Scientist: A serine at the start of a helix stands out in this site on our target, an acyl carrier protein from Actinomycetes. The binder is an antibody Fv, numbered sequentially along each chain.

Target: MSTDVATAAETVRRIWTEVLGDAPGNGAGATFFESGGESITATRLVIRIEEELGAEIEVGDIFEEDPTLESLVRLVGARSGGSEVTP

Starting design: VH: EVQLQQSGTVLARPGASVKMSCEASGYTFTVYYMHWVKQRPGQGLEWIGAINPKYGRASYIQKFKGKAKLTAVTSTTSVYMELSSLTNEDSAVYYCTLDDLLPDFYYWGQGTLVTVSA VL: EIVLTQSPVTLSVTPGDSVSLSCRASRDISELLHWFQQTSHESPRLLIKYGNILDSGIPSRFSGSGSGTDFTLSINSVETEDFGMYFCQQPLRRPYTFGGGTKLEIK

The two are predicted to dock like this:
Amino acid sequence: MSTDVATAAETVRRIWTEVLGDAPGNGAGATFFESGGESITATRLVIRIEEELGAEIEVGDIFEEDPTLESLVRLVGARSGGSEVTP
Amino acid sequence: EVQLQQSGTVLARPGASVKMSCEASGYTFTVYYMHWVKQRPGQGLEWIGAINPKYGRASYIQKFKGKAKLTAVTSTTSVYMELSSLTNEDSAVYYCTLDDLLPDFYYWGQGTLVTVSA
Amino acid sequence: EIVLTQSPVTLSVTPGDSVSLSCRASRDISELLHWFQQTSHESPRLLIKYGNILDSGIPSRFSGSGSGTDFTLSINSVETEDFGMYFCQQPLRRPYTFGGGTKLEIK
Repeated sequence: MSTDVATAAETVRRIWTEVLGDAPGNGAGATFFESGGESITATRLVIRIEEELGAEIEVGDIFEEDPTLESLVRLVGARSGGSEVTP
Repeated sequence: EVQLQQSGTVLARPGASVKMSCEASGYTFTVYYMHWVKQRPGQGLEWIGAINPKYGRASYIQKFKGKAKLTAVTSTTSVYMELSSLTNEDSAVYYCTLDDLLPDFYYWGQGTLVTVSA
Repeated sequence: EIVLTQSPVTLSVTPGDSVSLSCRASRDISELLHWFQQTSHESPRLLIKYGNILDSGIPSRFSGSGSGTDFTLSINSVETEDFGMYFCQQPLRRPYTFGGGTKLEIK
């Protein structure tokens, strides 16, 4: 498991590809949902990222942001300090 | 074959502390968050918090900060919840539940009943 | 915090009746809603996940529908073992809140 930014980006890209595959629309610039993502795959993506990188990403981040791979990499980088859940 | 086995019923006095356990088996312990849920008699379910057993990182809702403390022990695949400064409001059943690969709280422990009385 | 409001609070029916239980979210949660059953003295049991996916081993008389803010759990021809509490729960964002529950009881 990598702890630096470049290696974290490589990890996120790998997980994205594993979860979404080579489905139609999964190309450069496509968002998660444009790439064929849905509720179950969004959940898998989030869990894999948390497990491998310890980043505090929630399923809501995927649904609200509908990120591209690039923007997801940036989001994960921003969340790698851990944030506490509040009511 | 995933199983979450919780520790037994606790009778406690106000002001005391209690530490209860949730022993996990049938999966790789460090992969999934362990969540804790409170249920007072005849009432609904209240999410307390969760711990990432790989990193030992716990988070709680505000009302349980300072009240609950979650820890994980990888060698025994167990999560512990300690409740401090007990009051009657802490009398409840406490469940552990697993946030698995399809995070849907499918696996639950059997619950630990805590009764706080003078 | 996402508030889930369940209605009715109590639903009294005769075995064989068909019923619907409501859960309303305080904001759009897409299809990210789970339904649980709890009979006395037992842990909650997952019934429906992601709004409409029946969990494995759950009888087909249970179904879920809805998305966004309004969700429904339906029971076609209630059986005697179905009486108990039903809770909705959202996994979108922490805290992973539950609804207040609907008690399904025999008339």

How are substitutions judged?

Colleague: Every structure and outcome comes from computational prediction, with nothing measured. Each trial is compared with the working design, the best so far.

Scientist: What about VL L to I at position 32 with R to Y at position 93?

Colleague: The pair ranks lower. L32 rests against target V59 and F63, while R93, in CDR-L3, forms salt bridges with target E58, D61 and E64. The variant has no reliable placement, so its contacts are unknown.

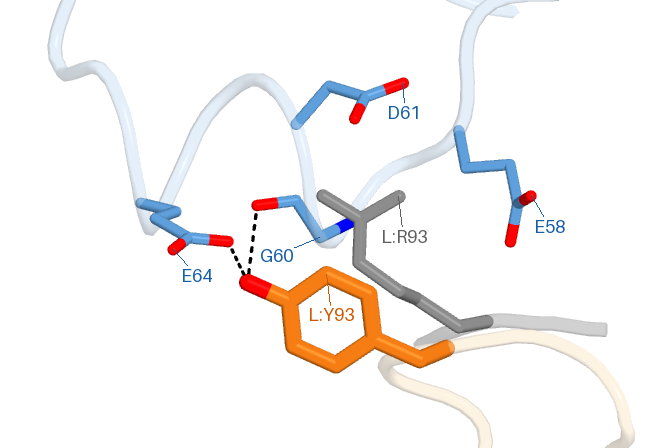
VL R to Y at position 93 near target E58, G60, D61 and E64, with old side chains gray, new ones orange and target residues blue. Each close-up shows one of several predicted models, with close polar atoms joined by dashes; the text follows the consensus of the predictions, so the two can differ.

Scientist: And VH L to I at position 101 with VL R to D at position 93?

Colleague: That is expected to hurt. L101 only grazes target T43 and I47. Aspartate at 93 could repel the acidic patch, but the pose is uncertain and neither substitution is isolated.

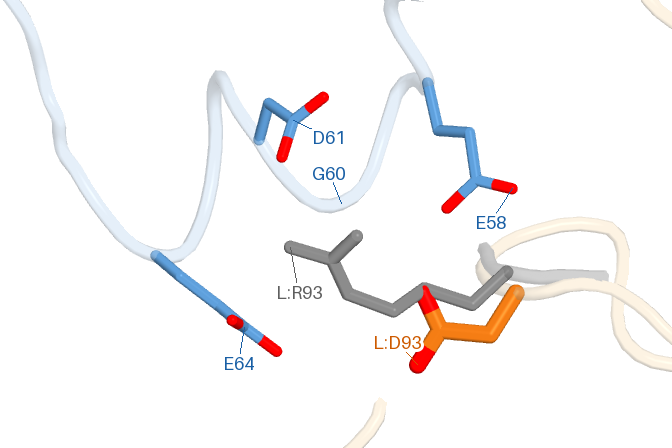
VL R to D at position 93, overlaid on the earlier pose, near target E58, G60, D61 and E64.

Scientist: VL E to T at position 31 with Y to W at position 50?

Colleague: The modelled interface deteriorates. E31 hydrogen-bonds to target S39, and Y50 lies against S39 and I40 while bonding to T43. Losing those polar groups may matter, though no dependable pose emerges.

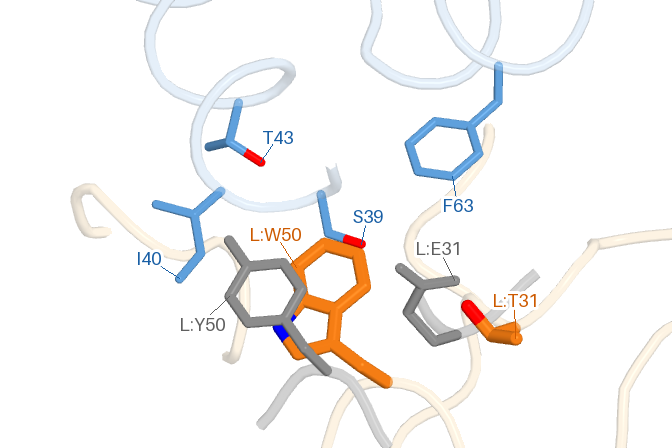
VL Y to W at position 50 and E to T at position 31 near target S39, I40, T43 and F63.

Scientist: VL Y to L at position 50 with R to V at position 94?

Colleague: This is computed to be unfavorable, with an unresolved pose. Leucine lacks the hydroxyl to bond with target T43. R94 holds target E58 through its backbone, which valine could also do, but the effects cannot be separated.

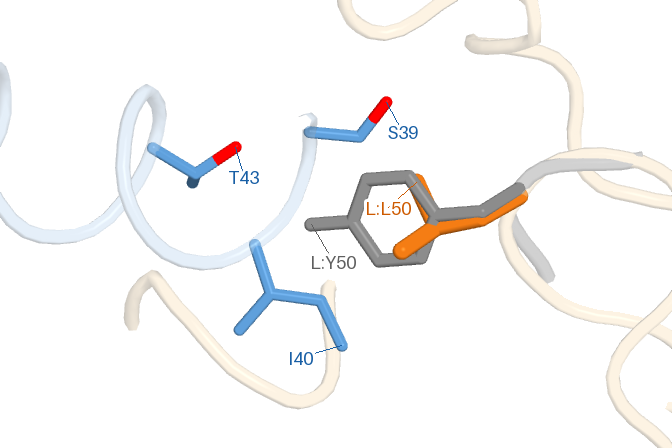
VL Y to L at position 50, overlaid on the earlier pose, near target S39, I40 and T43.

Scientist: What does VH Y to H at position 32 do?

Colleague: It ranks higher and enters the working design. In CDR-H1, tyrosine has no lasting contact, whereas histidine settles against target E51, perhaps because a smaller polar ring fits there. VL Y50 also shifts its packing from target S39 to T43.

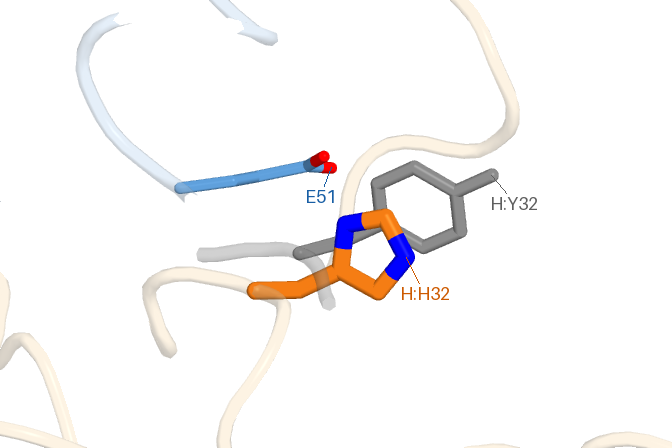
VH Y to H at position 32 beside target E51.

Scientist: VL R to V at position 93, alone?

Colleague: It is predicted to weaken binding greatly. Besides its salt bridges, arginine hydrogen-bonds to the backbone of target G60. A branched hydrocarbon probably suits this polar patch poorly, though the variant cannot be placed reliably.

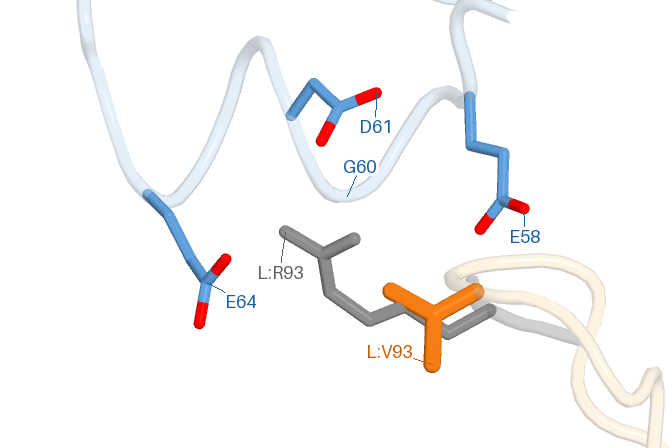
VL R to V at position 93 near target E58, G60, D61 and E64.

Scientist: VH R to T at position 57 with VL R to S at position 93?

Colleague: They rank far lower. R57, in CDR-H2, bonds to the backbone of target G54 and G81. Both replacements may be too short to reach the arginines' partners, but there is no trustworthy pose to check.

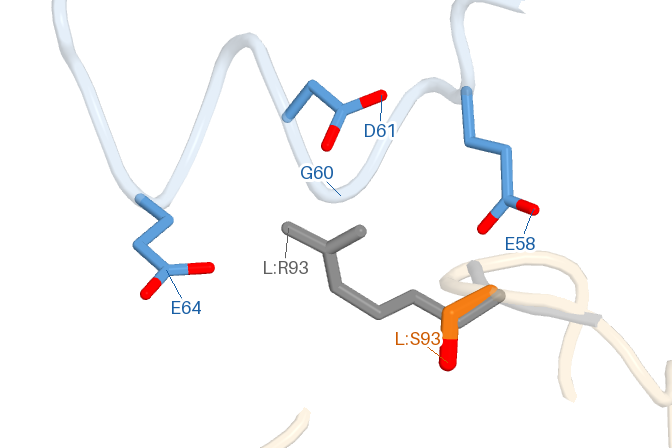
VL R to S at position 93 near target E58, G60, D61 and E64.

Scientist: VH D to Q at position 99 with VL E to D at position 31?

Colleague: The modelled interface improves, and both are kept. D31 retains the bond to target S39, and position 99 has no stable contact either way. VL Y50 regains S39, while VH P103 leaves target T43 and I47. Shedding negative charge might help against an acidic target, but the contacts give no clear explanation.

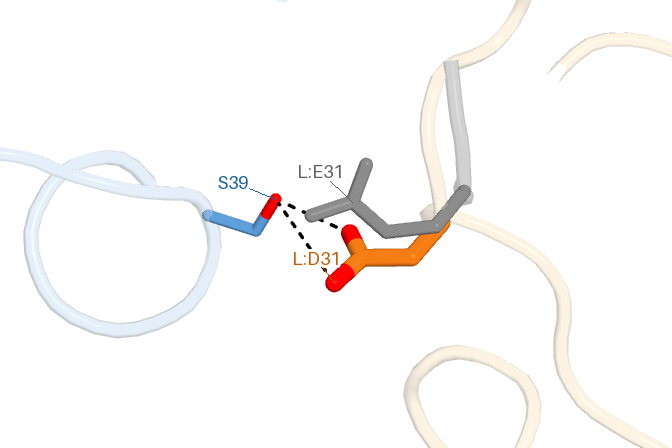
VL E to D at position 31 beside target S39.

Scientist: VH Y to W at position 55 with P to L at position 103?

Colleague: They are expected to help, and both carry forward. Tryptophan keeps tyrosine's packing on target L53 and G54, reaches M1, and bonds to the E50 backbone. Nearby, VH K54 gains a bond to the target E51 backbone and R57 a salt bridge with E56, though VH L102 leaves I40. Position 103 stays out of steady contact, so the larger ring is a plausible but unproven cause.

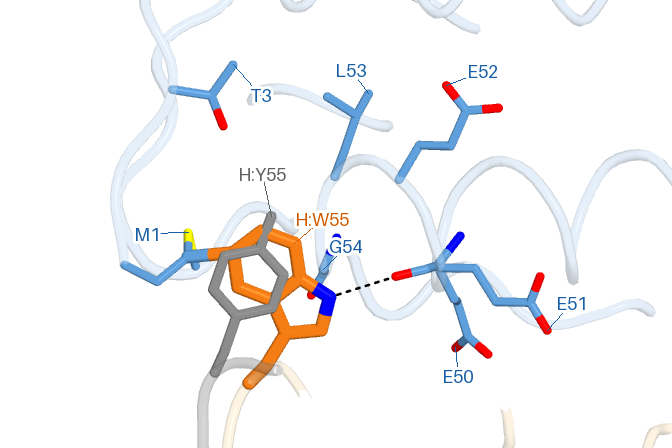
VH Y to W at position 55 near target M1, T3 and E50 through G54.

Scientist: VH W to Y at position 55 with VL R to Y at position 93?

Colleague: The combination ranks lower. Y55 retains only its packing on target G54. Y93 bonds to target E64 and the G60 and D61 backbone, but forms no salt bridges. Either change could be responsible.

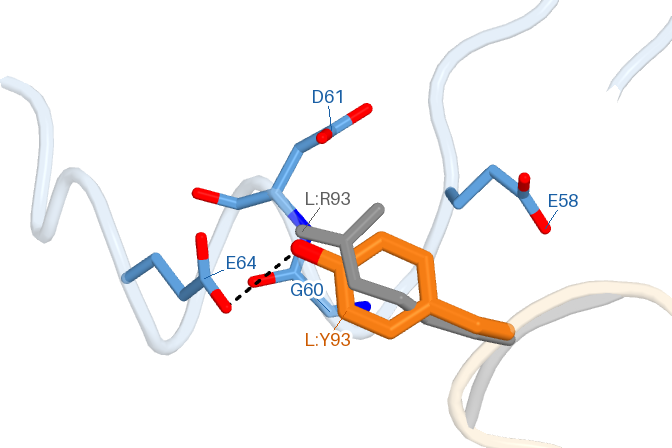
VL R to Y at position 93 near target E58, G60, D61 and E64.

Scientist: VL L to V at position 92?

Colleague: That is computed to be unfavorable. Valine keeps the backbone bond with target G60 and adds one with V59, but loses leucine's packing on both. Side-chain reach seems to matter here.

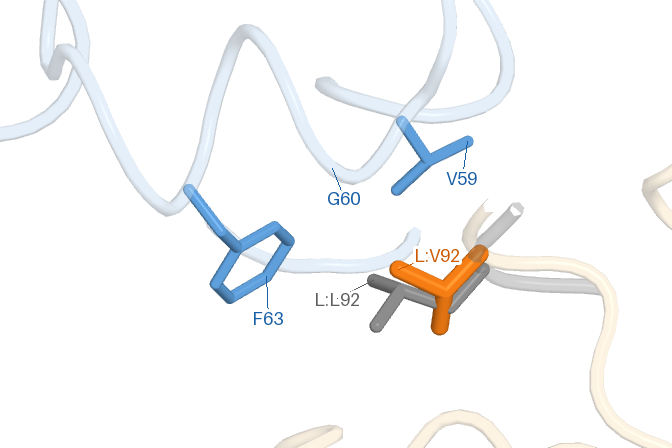
VL L to V at position 92 near target V59, G60 and F63.

Scientist: VL R to S at position 93, by itself?

Colleague: The modelled interface deteriorates sharply. Serine merely brushes target E58, giving up the salt bridges, the packing and the bond to the G60 backbone. It is probably too short to substitute.

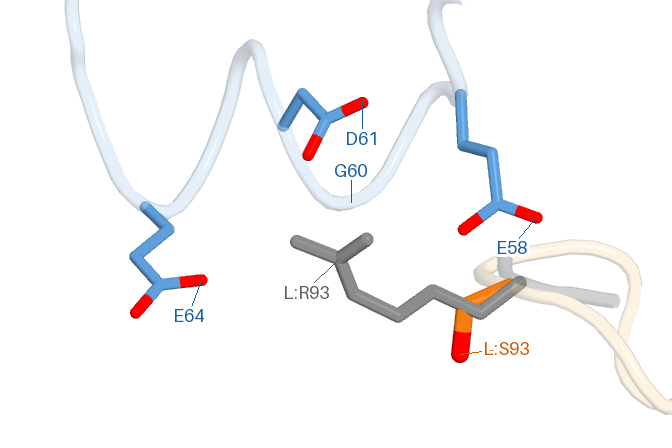
VL R to S at position 93 near target E58, G60, D61 and E64.

Scientist: VH R to Q at position 57 with VL L to Q at position 92?

Colleague: They are expected to hurt badly. Q57 loses the salt bridge with target E56 and the bond to G54. Q92 still holds target G60 but leaves hydrophobic V59. VL L32 also slips off target S39, although VH W55 gains a bond to the E51 backbone. The blame cannot be divided.

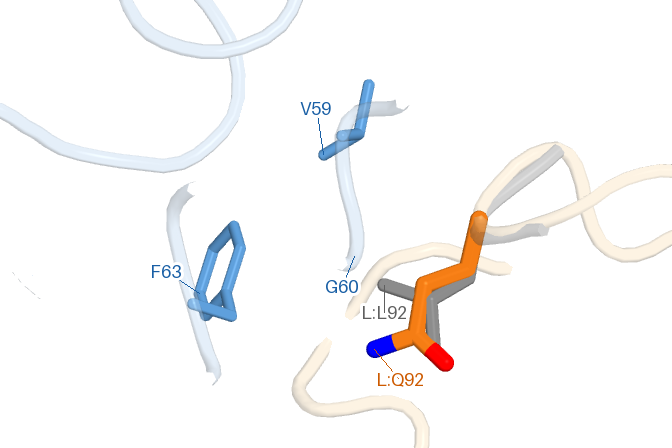
VL L to Q at position 92 near target V59, G60 and F63.

Scientist: VH V to K at position 31 with VL P to T at position 91?

Colleague: These are predicted to strengthen binding and join the working design. Before and after, position 31 only skims target E51 and position 91 skims V59, while VL Y50 loses S39. The contacts don't explain the gain, though lysine may complement the target's negative charge.

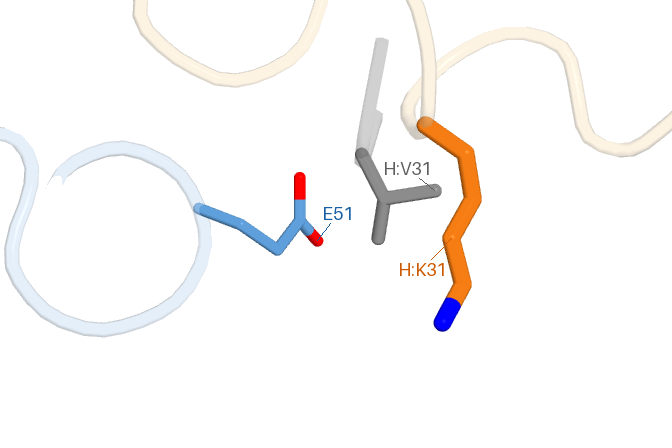
VH V to K at position 31 beside target E51.

Scientist: VH T to D at position 28 with VL D to E at position 55?

Colleague: The ranking is essentially unchanged, so neither is kept. Neither position holds a lasting target contact, before or after.

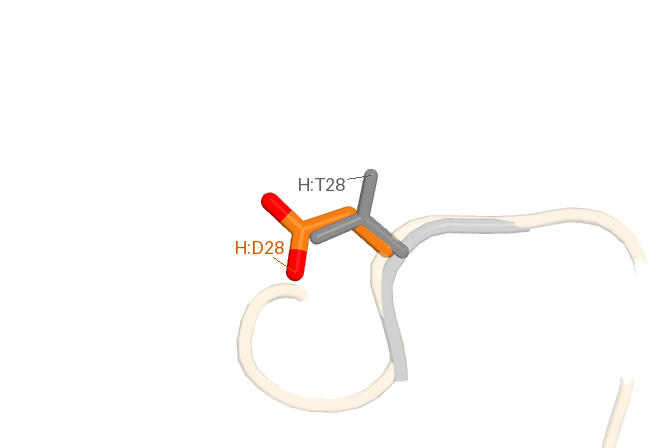
VH T to D at position 28, with no target residue close enough to draw.

Scientist: VL R to N at position 93?

Colleague: It ranks about level, and arginine stays. Asparagine loses the salt bridges and packing but keeps the bond to the target G60 backbone, while VL L92 gains a backbone bond with V59. This suggests that positive charge is dispensable here if a well-fitting side chain preserves the backbone bonding.

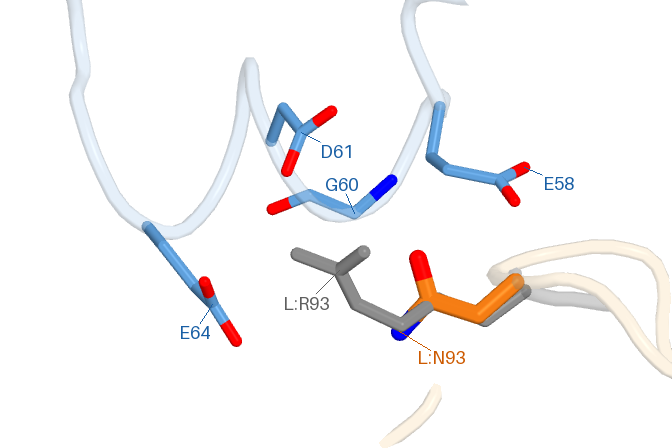
VL R to N at position 93 near target E58, G60, D61 and E64.

Scientist: Which design is best overall?

Colleague: The working design, which ranks far above the start and has a confidently predicted interface. It carries VH K31, H32, W55, Q99 and L103, with VL D31 and T91.

Final design: VH: EVQLQQSGTVLARPGASVKMSCEASGYTFTKHYMHWVKQRPGQGLEWIGAINPKWGRASYIQKFKGKAKLTAVTSTTSVYMELSSLTNEDSAVYYCTLQDLLLDFYYWGQGTLVTVSA VL: EIVLTQSPVTLSVTPGDSVSLSCRASRDISDLLHWFQQTSHESPRLLIKYGNILDSGIPSRFSGSGSGTDFTLSINSVETEDFGMYFCQQTLRRPYTFGGGTKLEIK

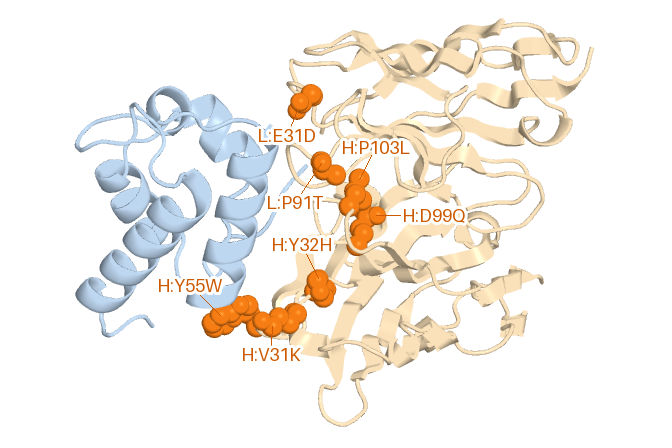
The final complex, with the target pale blue, the binder pale orange and side chains that differ from the start as orange spheres.

Scientist: What does this target want from a binder?

Colleague: The predictions favor arginine, or apparently asparagine, at VL 93 to bond with target G60, and leucine at VL 92 against V59, G60 and F63. Single substitutions support those choices, as they do histidine at VH 32.

Paired trials and modelled contacts suggest keeping tryptophan at VH 55 over target L53 and G54, and arginine at VH 57 toward E50 and E56. They also point to aspartate at VL 31 for target S39 and tyrosine at VL 50 for I40 and T43. Leucines at VL 32 and VH 101 and 102 supply hydrophobic packing, while VL R27 and R94 meet target E64 and E50.

The predictions argue against valine or serine at VL 93 and valine at VL 92. Less certainly, they disfavor aspartate or tyrosine at VL 93, replacing VL Y50, and shortening VH R57.